Side-chain replacements in an antibody Fv modelled against a TRAPP subunit

The target is a Komagataella subunit of the transport protein particle (TRAPP) complex of the cis-Golgi, or possibly one domain of that subunit.

Target sequence: MSLYLALIGTRDNPLYEMEIKMDPIRDFCPFIVHSALDIIEDLQWKTNQLYFKNIDNYDNYSISGYVTPGNIKFMILYQNLRSDEAIRQFFGELNDLYVKTLLSPFYTINEAIRSKAFDQKVRMLSRKYFNL

The binder is an antibody Fv with heavy (HC) and light (LC) chains, numbered sequentially along each chain.

Starting sequences: VH: EVQLQQSGAELVRAGSSVKMSCKASGYTITDYAMNWVKQRPGQGLEWIGYIDTRIGLIKYNEKFKGKTTLTVDKSSSTAYMQLRSLTSEDSAVYFCARSLAPRLMRLIAYWGQGTTLTVSS VL: DIQMTQTTSSLSASLGDRVTISCRASQDVYKALNWYQQKPDGTVSLLIYYASYLHSGVPSRFSGSGSGTDYSLTISNLEQEDIATYFCQQAQSRPLTFGGGTKLEIK

Modelled complex:
């Protein structure tokens, strides 16, 4: 199982990135995800849904997304994650973690999230839902 | 081998419309995004937009939204760009260019030879 | 819009030289930076994508480097066929934008 996660700001800027076992395509992951933002942008205005399952594929990898009310995109490029429900729940908890970051008086909205504690919590969520 | 053969030079009157073609060979046209790029002397290169019929997606540079229409005809393997309400500022060379890979719409890779448009007053 | 700047508009060098062409972005482009060659006949080709990856069929004397806002294209062992204009282009955010170009001539 492999995973590339990105939190993307309102100007297509990366706020946070994490990858697990993406070696074959690691250097391409940001490019793949940023192209898929064009798909999310089109879909988000057609529905009130926040979660977008399997919006595109790259080789044997799938792409899913989640758009926060503040128009921040959580993008996941993944292989062999068996459960759509697990991805949806992961995004839900990731959003809770992101909202707590927004409440900090020291975080400037739409800037990189450099917190080591945030990174550790995101990695714990990936273990919880995907055994990664 | 990927090849993009663009239609010939155009001389048109201001205020009219023009539709340029880009015939694709060596791949299935609907599997890749087709970008369009404008080149004016002294103004460099400008990205116009792309069309990706695989997922039904068209993205325009806001500067060209309303000026341009991008389409693809699968049966003839041809992409088209229509420009309307032409002015002298539309005089340029226009390129079609295919993305490097099916999902990398923003990564422009294989270019056609260009179509020269001259707009007369 | 992200502005791409190539401050050197033209450049002269001898066969066999090493040439470096610079490109600066108005903000971080996170290595989403491509290099294109336009030959005198108008033909455009991709050389380098994602700052440093050589496109298939491009000679190994071409290389790309950089991060953040500052990028460069290096041509080692310059050859006659390298007479062209070189453009950088960012793909980080729409609209995709190009540098003004650097024309390379051989003495």
């Amino acid at each position: 199982m492999s995973l590339y996660l990105a939190l993307i700001g309102t100007r297509d800027n990366p706020l946070y990135e994490m990858e697990i076992k993406m070696d074959p395509i690691r250097d391409f992951c940001p490019f793949i995800v940023h192209s898929a933002l064009d798909i999310i942008e089109d879909l988000q205005w057609k529905t009130n849904q926040l979660y977008f399952k399997n919006i595109d594929n790259y080789d044997n990898y799938s792409i899913s997304g989640y758009v926060t009310p503040g128009n921040i995109k959580f993008m996941i490029l993944y292989q062999n994650l068996r459960s759509d429900e697990a991805i949806r729940q992961f995004f839900g908890e990731l959003n809770d973690l992101y909202v707590k970051t927004l409440l900090s008086p020291f975080y400037t909205i739409n800037e990189a999230i450099r917190s080591k504690a945030f990174d550790q919590k995101v990695r714990m969520l990936s273990r919880k839902y995907f055994n990664l | 081998e990927v090849q993009l053969q663009q239609s010939g030079a155009e001389l048109v009157r201001a205020g009219s419309s023009v539709k340029m073609s880009c015939k694709a060979s060596g791949y299935t046209i609907t599997d890749y995004a087709m970008n369009w790029v404008k080149q004016r002397p002294g103004q460099g290169l400008e990205w116009i937009g792309y069309i990706d019929t695989r997922i039904g997606l068209i993205k325009y540079n806001e500067k060209f939204k309303g000026k341009t229409t991008l389409t693809v005809d699968k049966s003839s393997s041809t992409a088209y760009m229509q420009l309307r309400s032409l002015t002298s500022e539309d005089s340029a060379v226009y390129f079609c260019a295919r993305s490097l890979a099916p999902r990398l719409m923003r990564l422009i890779a294989y270019w056609g030879q260009g179509t020269t448009l001259t707009v007369s007053s | 819009d992200i502005q791409m700047t190539q401050t050197t508009s033209s450049l002269s060098a001898s066969l066999g030289d090493r040439v470096t062409i610079s490109c600066r972005a108005s903000q971080d482009v996170y290595k989403a930076l491509n290099w294109y060659q336009q030959k005198p006949d108008g033909t455009v080709s991709l050389l380098i994508y994602y700052a440093s990856y050589l496109h298939s069929g491009v000679p190994s004397r071409f290389s790309g480097s950089g991060s953040g806002t500052d990028y460069s294209l290096t041509i080692s062992n310059l050859e006659q066929e390298d007479i062209a204009t070189y453009f950088c282009q960012q793909a980080q955010s729409r609209p995709l934008t190009f540098g003004g170009g650097t024309k390379l001539e051989i003495k």

The site centres on a helical stretch of the target from Asp27 to Asp42, with a hydrophobic face around Phe28, Phe31, Ile32 and Ile39 and acidic residues at Asp38, Glu41 and Asp42. A loop from Thr10 to Pro14 and a strand from Asp56 to Tyr58 complete it. All structures and effects described here are computational predictions, evaluated at the interface rather than measured. Each design is built on and compared with the incumbent, the best design so far.

LC Gln92→Arg with LC Arg94→Ser, both in CDR-L3, leaves predicted affinity about the same. Arg92 keeps the glutamine's hydrogen bonds to target His34 and the Asp12 backbone, and also lies against His34. Ser94 gives up the salt bridges to target Asp38 and Glu41, while HC Lys59 forms one with Asp38. Gains and losses may cancel, and the starting design remains the incumbent.

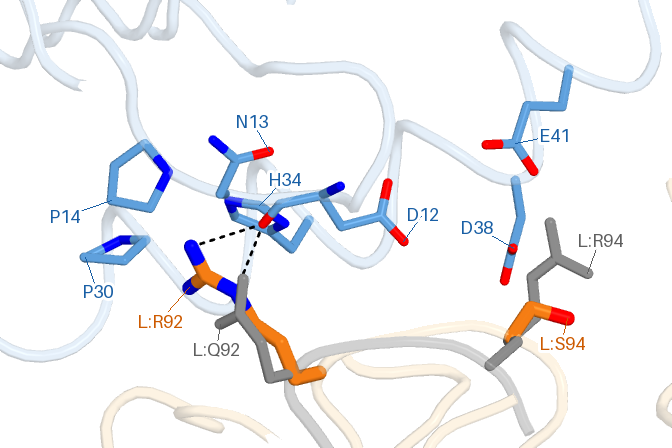
LC Gln92→Arg and Arg94→Ser near target Asp12, His34, Asp38 and Glu41, with old side chains in gray, new ones in orange and target residues in blue. Dashes in these pictures mark polar contacts in a single prediction; the text counts only contacts that most of the models share.

HC Leu104→Asn, in CDR-H3, is expected to have little effect on affinity. The leucine rests against target Phe31 and Ile32, whereas the polar asparagine only grazes them and Ser35. The lost contact carries no evident cost, suggesting that it is not essential. Leu104 stays.

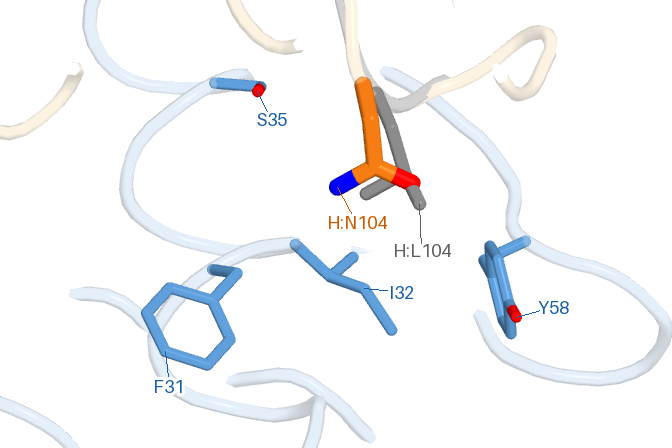
HC Leu104→Asn beside target Phe31, Ile32 and Ser35.

With HC Leu100→Tyr and HC Arg103→Leu, both in CDR-H3, predicted affinity increases. Neither residue at position 100 makes steady contact with the target. Arg103 forms a salt bridge with target Asp56 and a hydrogen bond to the Asn57 backbone. Leu103 trades these for packing against Ala36, Asp56, Tyr58 and Ile63. This largely nonpolar patch may suit leucine better than a charged group, although the tyrosine could contribute indirectly. Both replacements enter the incumbent.

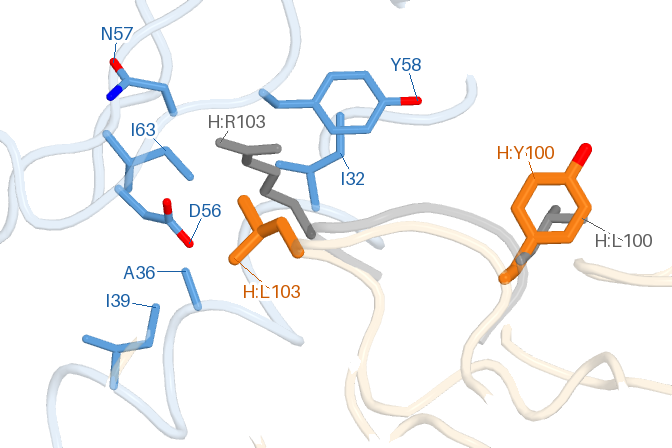
HC Arg103→Leu and Leu100→Tyr with target Ala36, Asp56, Asn57, Tyr58 and Ile63.

LC Ala32→Phe, in CDR-L1, makes no clear difference to predicted affinity. The alanine touches target Phe31, and the ring reaches Pro30 and His34 as well. Nearby, LC Tyr50 and Tyr53 lose contact with target Phe28, which HC Tyr100 and Leu104 pick up, and Tyr53 loses its hydrogen bond to Asp27. The added bulk appears to redistribute contacts without net benefit and is not retained.

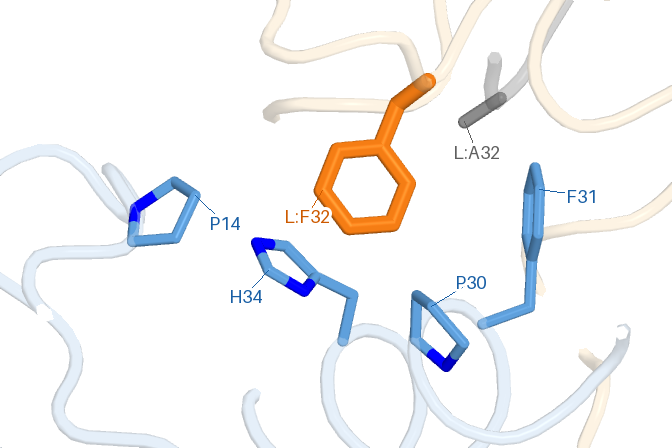
LC Ala32→Phe beside target Pro30, Phe31 and His34.

LC Ser93→Arg, in CDR-L3, is expected to enhance affinity. The serine contacts target Asp12, and the longer arginine lies along both Arg11 and Asp12. Broader coverage of this loop, with a positive charge near the aspartate, plausibly outweighs the loss of the salt bridge between HC Lys59 and target Glu41. Arg93 is carried forward.

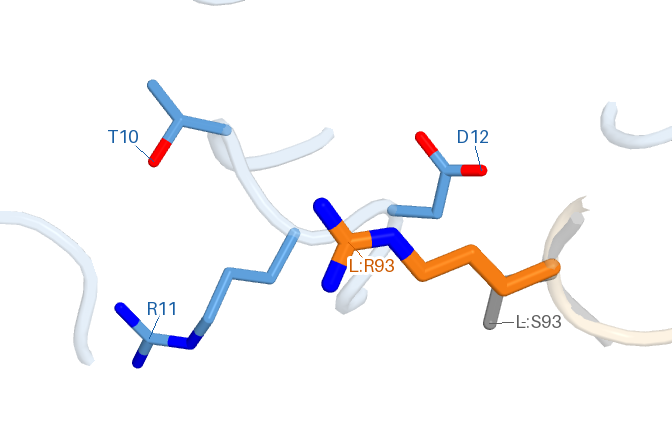
LC Ser93→Arg at the target loop containing Thr10, Arg11 and Asp12.

For HC Ala101→Gly, in CDR-H3, predicted affinity decreases. Neither residue steadily touches the target, so direct contacts do not explain the result. Contacts with target Phe28 and Phe31 shift from LC toward HC residues, and glycine may make the loop too flexible. The incumbent keeps Ala101.

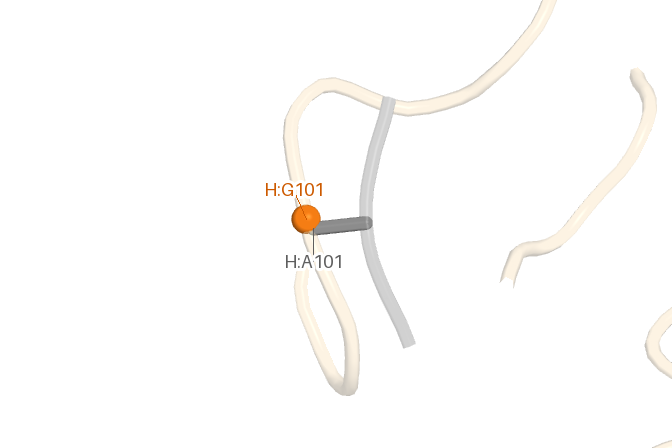
HC Ala101→Gly, with no target residue close enough to be drawn.

Combining HC Leu103→Ile with LC Tyr53→Ile, in CDR-L2, leaves predicted affinity essentially unchanged. Ile103 keeps the leucine's contacts with target Ala36, Asp56 and Ile63 and adds Ile32 and Tyr58. Ile53 still touches target Phe28 but cannot make the tyrosine's hydrogen bond to Asp27. Either aliphatic residue seems to fit at position 103, though opposing effects could be hidden in the pair. Neither replacement is adopted.

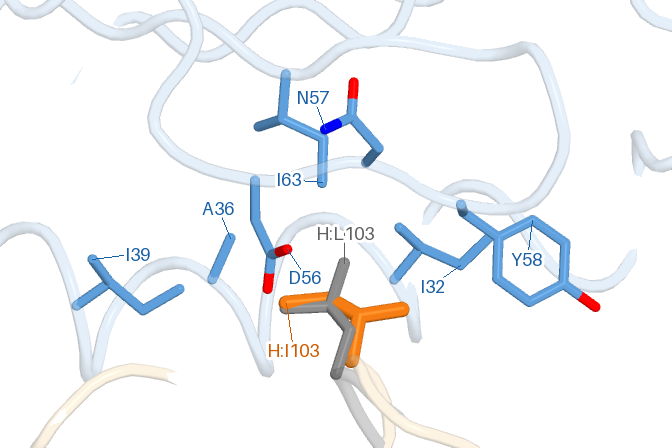
HC Leu103→Ile among target Ile32, Ala36, Asp56, Tyr58 and Ile63.

HC Leu57→Phe, in CDR-H2, together with HC Leu104→Val is expected to reduce affinity. Phe57 meets the same target residues as the leucine: Asp38, Ile39 and Asp42. Position 104 moves from Ile32 and Tyr58 to Phe31 and Ile32. Meanwhile, HC Leu103 loses contact with Ala36 and Ile63, and HC Arg106 loses its salt bridge to Asp12. A less favorable seating of CDR-H3 is possible, but neither replacement can be singled out. Both leucines stay.

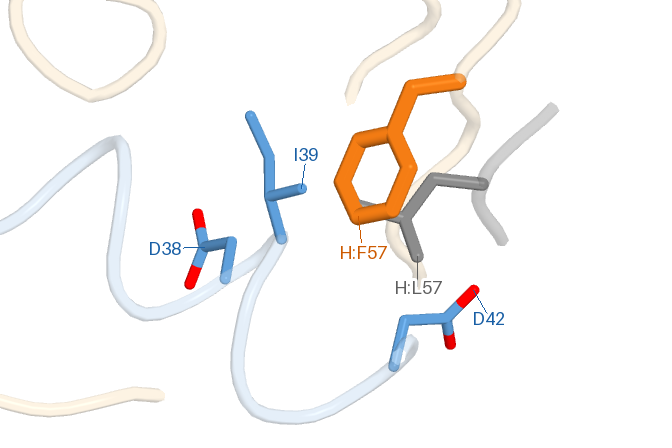
HC Leu57→Phe beside target Asp38, Ile39 and Asp42.

Predicted affinity increases with LC Gln92→Phe. The glutamine's hydrogen bonds to target His34 and the Asp12 backbone give way to ring packing against the same residues. HC Lys59 gains a salt bridge to Asp42, and CDR-H3 contacts rearrange, with Leu103 leaving Ala36 and Ile63 for Ile32. A flat aromatic side chain may fill the space between the target's loop and helix more effectively than a flexible polar one. Phe92 joins the incumbent.

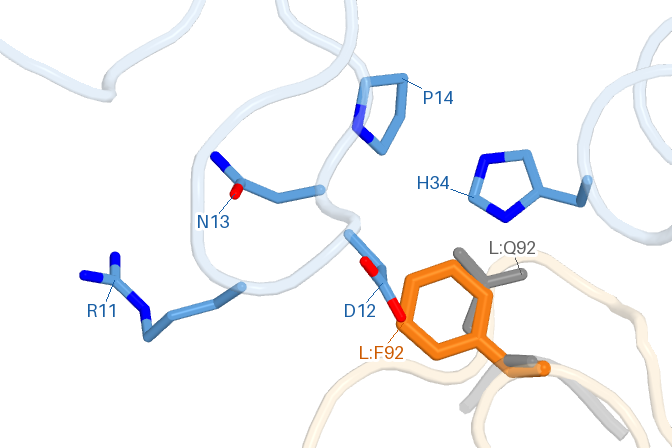
LC Gln92→Phe near target Asp12, Pro14 and His34.

LC Tyr30→Glu, in CDR-L1, with LC Arg94→Glu is expected to reduce affinity sharply. Glu30 still touches target Pro14, but Glu94 puts a negative charge beside Asp38 and Glu41, where the arginine forms salt bridges. The Fv shifts on the target, and HC Lys59 loses its bonds to Asp42 and the Asp38 backbone. Because the earlier design with Ser94 showed no clear penalty, repulsion is a likelier cause than the missing bridges alone, though Glu30 may contribute. The incumbent is unchanged.

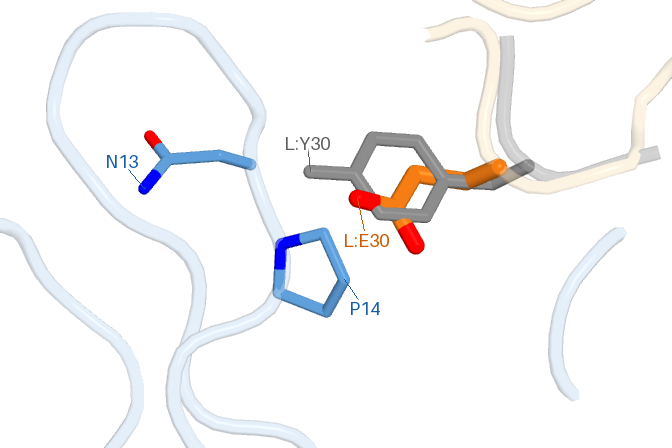
LC Tyr30→Glu beside target Asn13 and Pro14.

After HC Arg106→Tyr, in CDR-H3, predicted affinity holds roughly steady. The arginine forms a salt bridge with target Asp38, hydrogen-bonds to the His34 backbone and touches Ser35. The tyrosine instead lies against Asp38 and hydrogen-bonds to it, so a positive charge seems dispensable here when another large side chain engages the aspartate. Arg106 is retained.

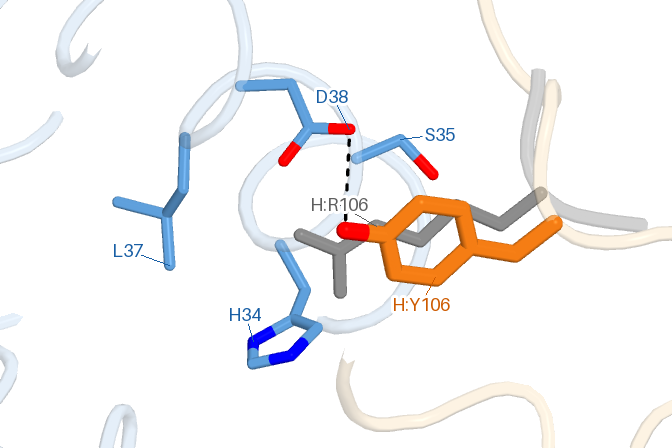
HC Arg106→Tyr with target His34, Ser35 and Asp38.

Pairing HC Tyr50→Asn, in CDR-H2, with HC Arg106→Gln decreases predicted affinity. The short Asn50 loses the tyrosine's hydrogen bond to target Asp38 and has no steady partner. Gln106 hydrogen-bonds to Asp38 but lacks the arginine's salt bridge and its contacts with His34 and Ser35. HC Leu57 and Met105 also lose touch with target Ile39. Shrinking both side chains probably loosens the fit along the helix, and neither replacement is kept.

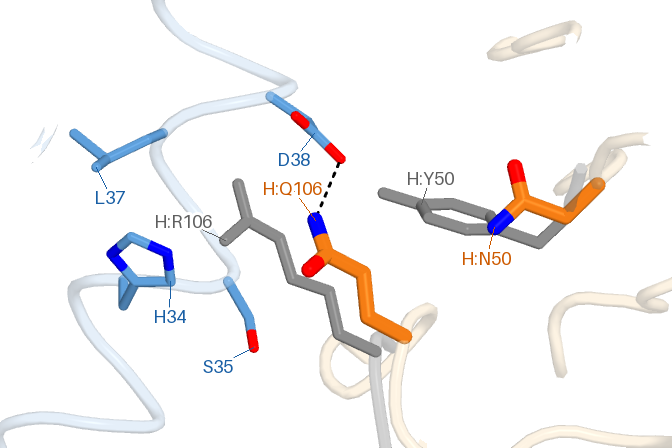
HC Tyr50→Asn and Arg106→Gln near target His34, Ser35 and Asp38.

LC Tyr53→Thr is expected to leave affinity much as it is. The threonine loses both the hydrogen bond to target Asp27 and the contact with Phe28, but HC Tyr100 and Leu104 now touch Phe28. Together with the isoleucine design, this suggests that the tyrosine's contacts are dispensable. With no gain, Tyr53 remains.

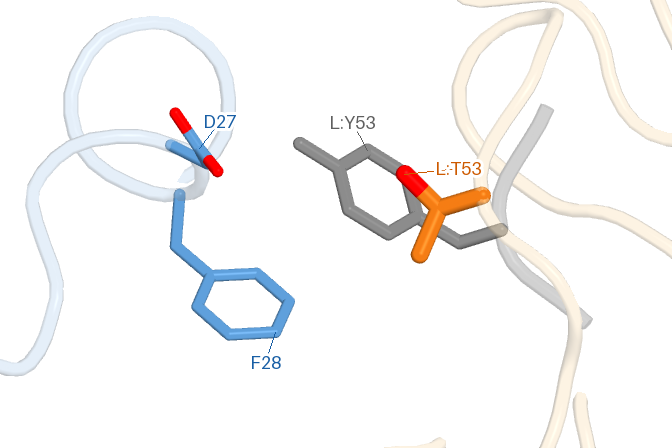
LC Tyr53→Thr beside target Asp27 and Phe28.

With HC Arg54→Tyr, in CDR-H2, predicted affinity decreases steeply. The arginine forms a salt bridge with target Asp56 and a hydrogen bond to the Asn57 backbone, while the tyrosine only brushes Asp56. LC Tyr50 also loses contact with target Phe28. Arg54 appears to anchor the Fv to the strand, perhaps especially since position 103 no longer supplies a charge there, and it stays.

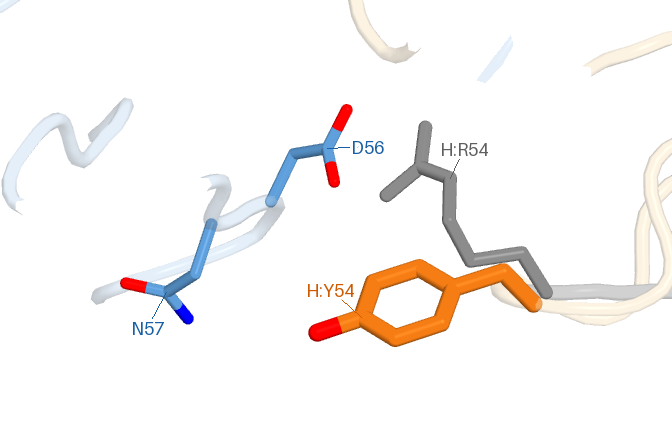
HC Arg54→Tyr beside target Asp56 and Asn57.

The best design overall carries HC Leu100→Tyr, HC Arg103→Leu, LC Gln92→Phe and LC Ser93→Arg. Its predicted affinity is far higher than that of the starting design, and its interface is modelled with confidence. In this model, LC Arg93 also forms a salt bridge with target Asp12.

Final sequences: VH: EVQLQQSGAELVRAGSSVKMSCKASGYTITDYAMNWVKQRPGQGLEWIGYIDTRIGLIKYNEKFKGKTTLTVDKSSSTAYMQLRSLTSEDSAVYFCARSYAPLLMRLIAYWGQGTTLTVSS VL: DIQMTQTTSSLSASLGDRVTISCRASQDVYKALNWYQQKPDGTVSLLIYYASYLHSGVPSRFSGSGSGTDYSLTISNLEQEDIATYFCQQAFRRPLTFGGGTKLEIK

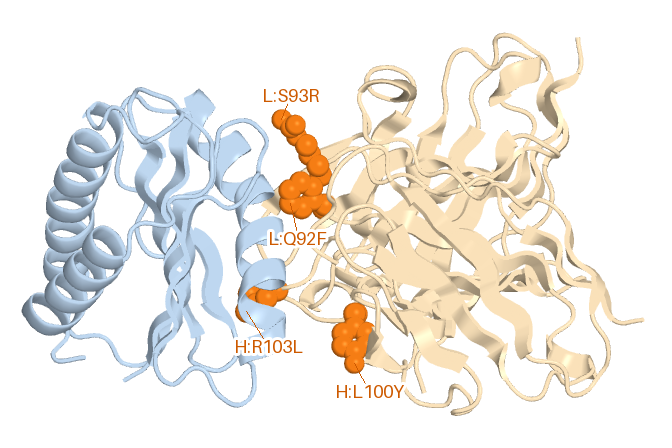
The whole final complex, with the target in pale blue, the binder in pale orange and side chains that differ from the start as orange spheres.

The predictions favor a binder that combines positive charge at the target's acidic residues with nonpolar packing between them. The clearest single requirement is arginine at HC 54, facing target Asp56. At the target loop, they favor phenylalanine at LC 92, against Asp12 and His34, and arginine at LC 93, along Arg11 and Asp12. An aliphatic residue at HC 103, tested only alongside HC Tyr100, suits the patch around target Ile32 and Tyr58. Target Asp38 and its acidic neighbours are served by long hydrogen-bonding or basic side chains: HC Tyr50, HC Lys59, arginine or tyrosine at HC 106, and LC Arg94. LC 32 and LC 53 accept other residues without predicted gain, as does HC 104 with asparagine. The changes to avoid are tyrosine at HC 54, glycine at HC 101 and, judged only as pairs, glutamates at LC 30 and 94, smaller side chains at HC 50 and 106, and HC Phe57 with Val104.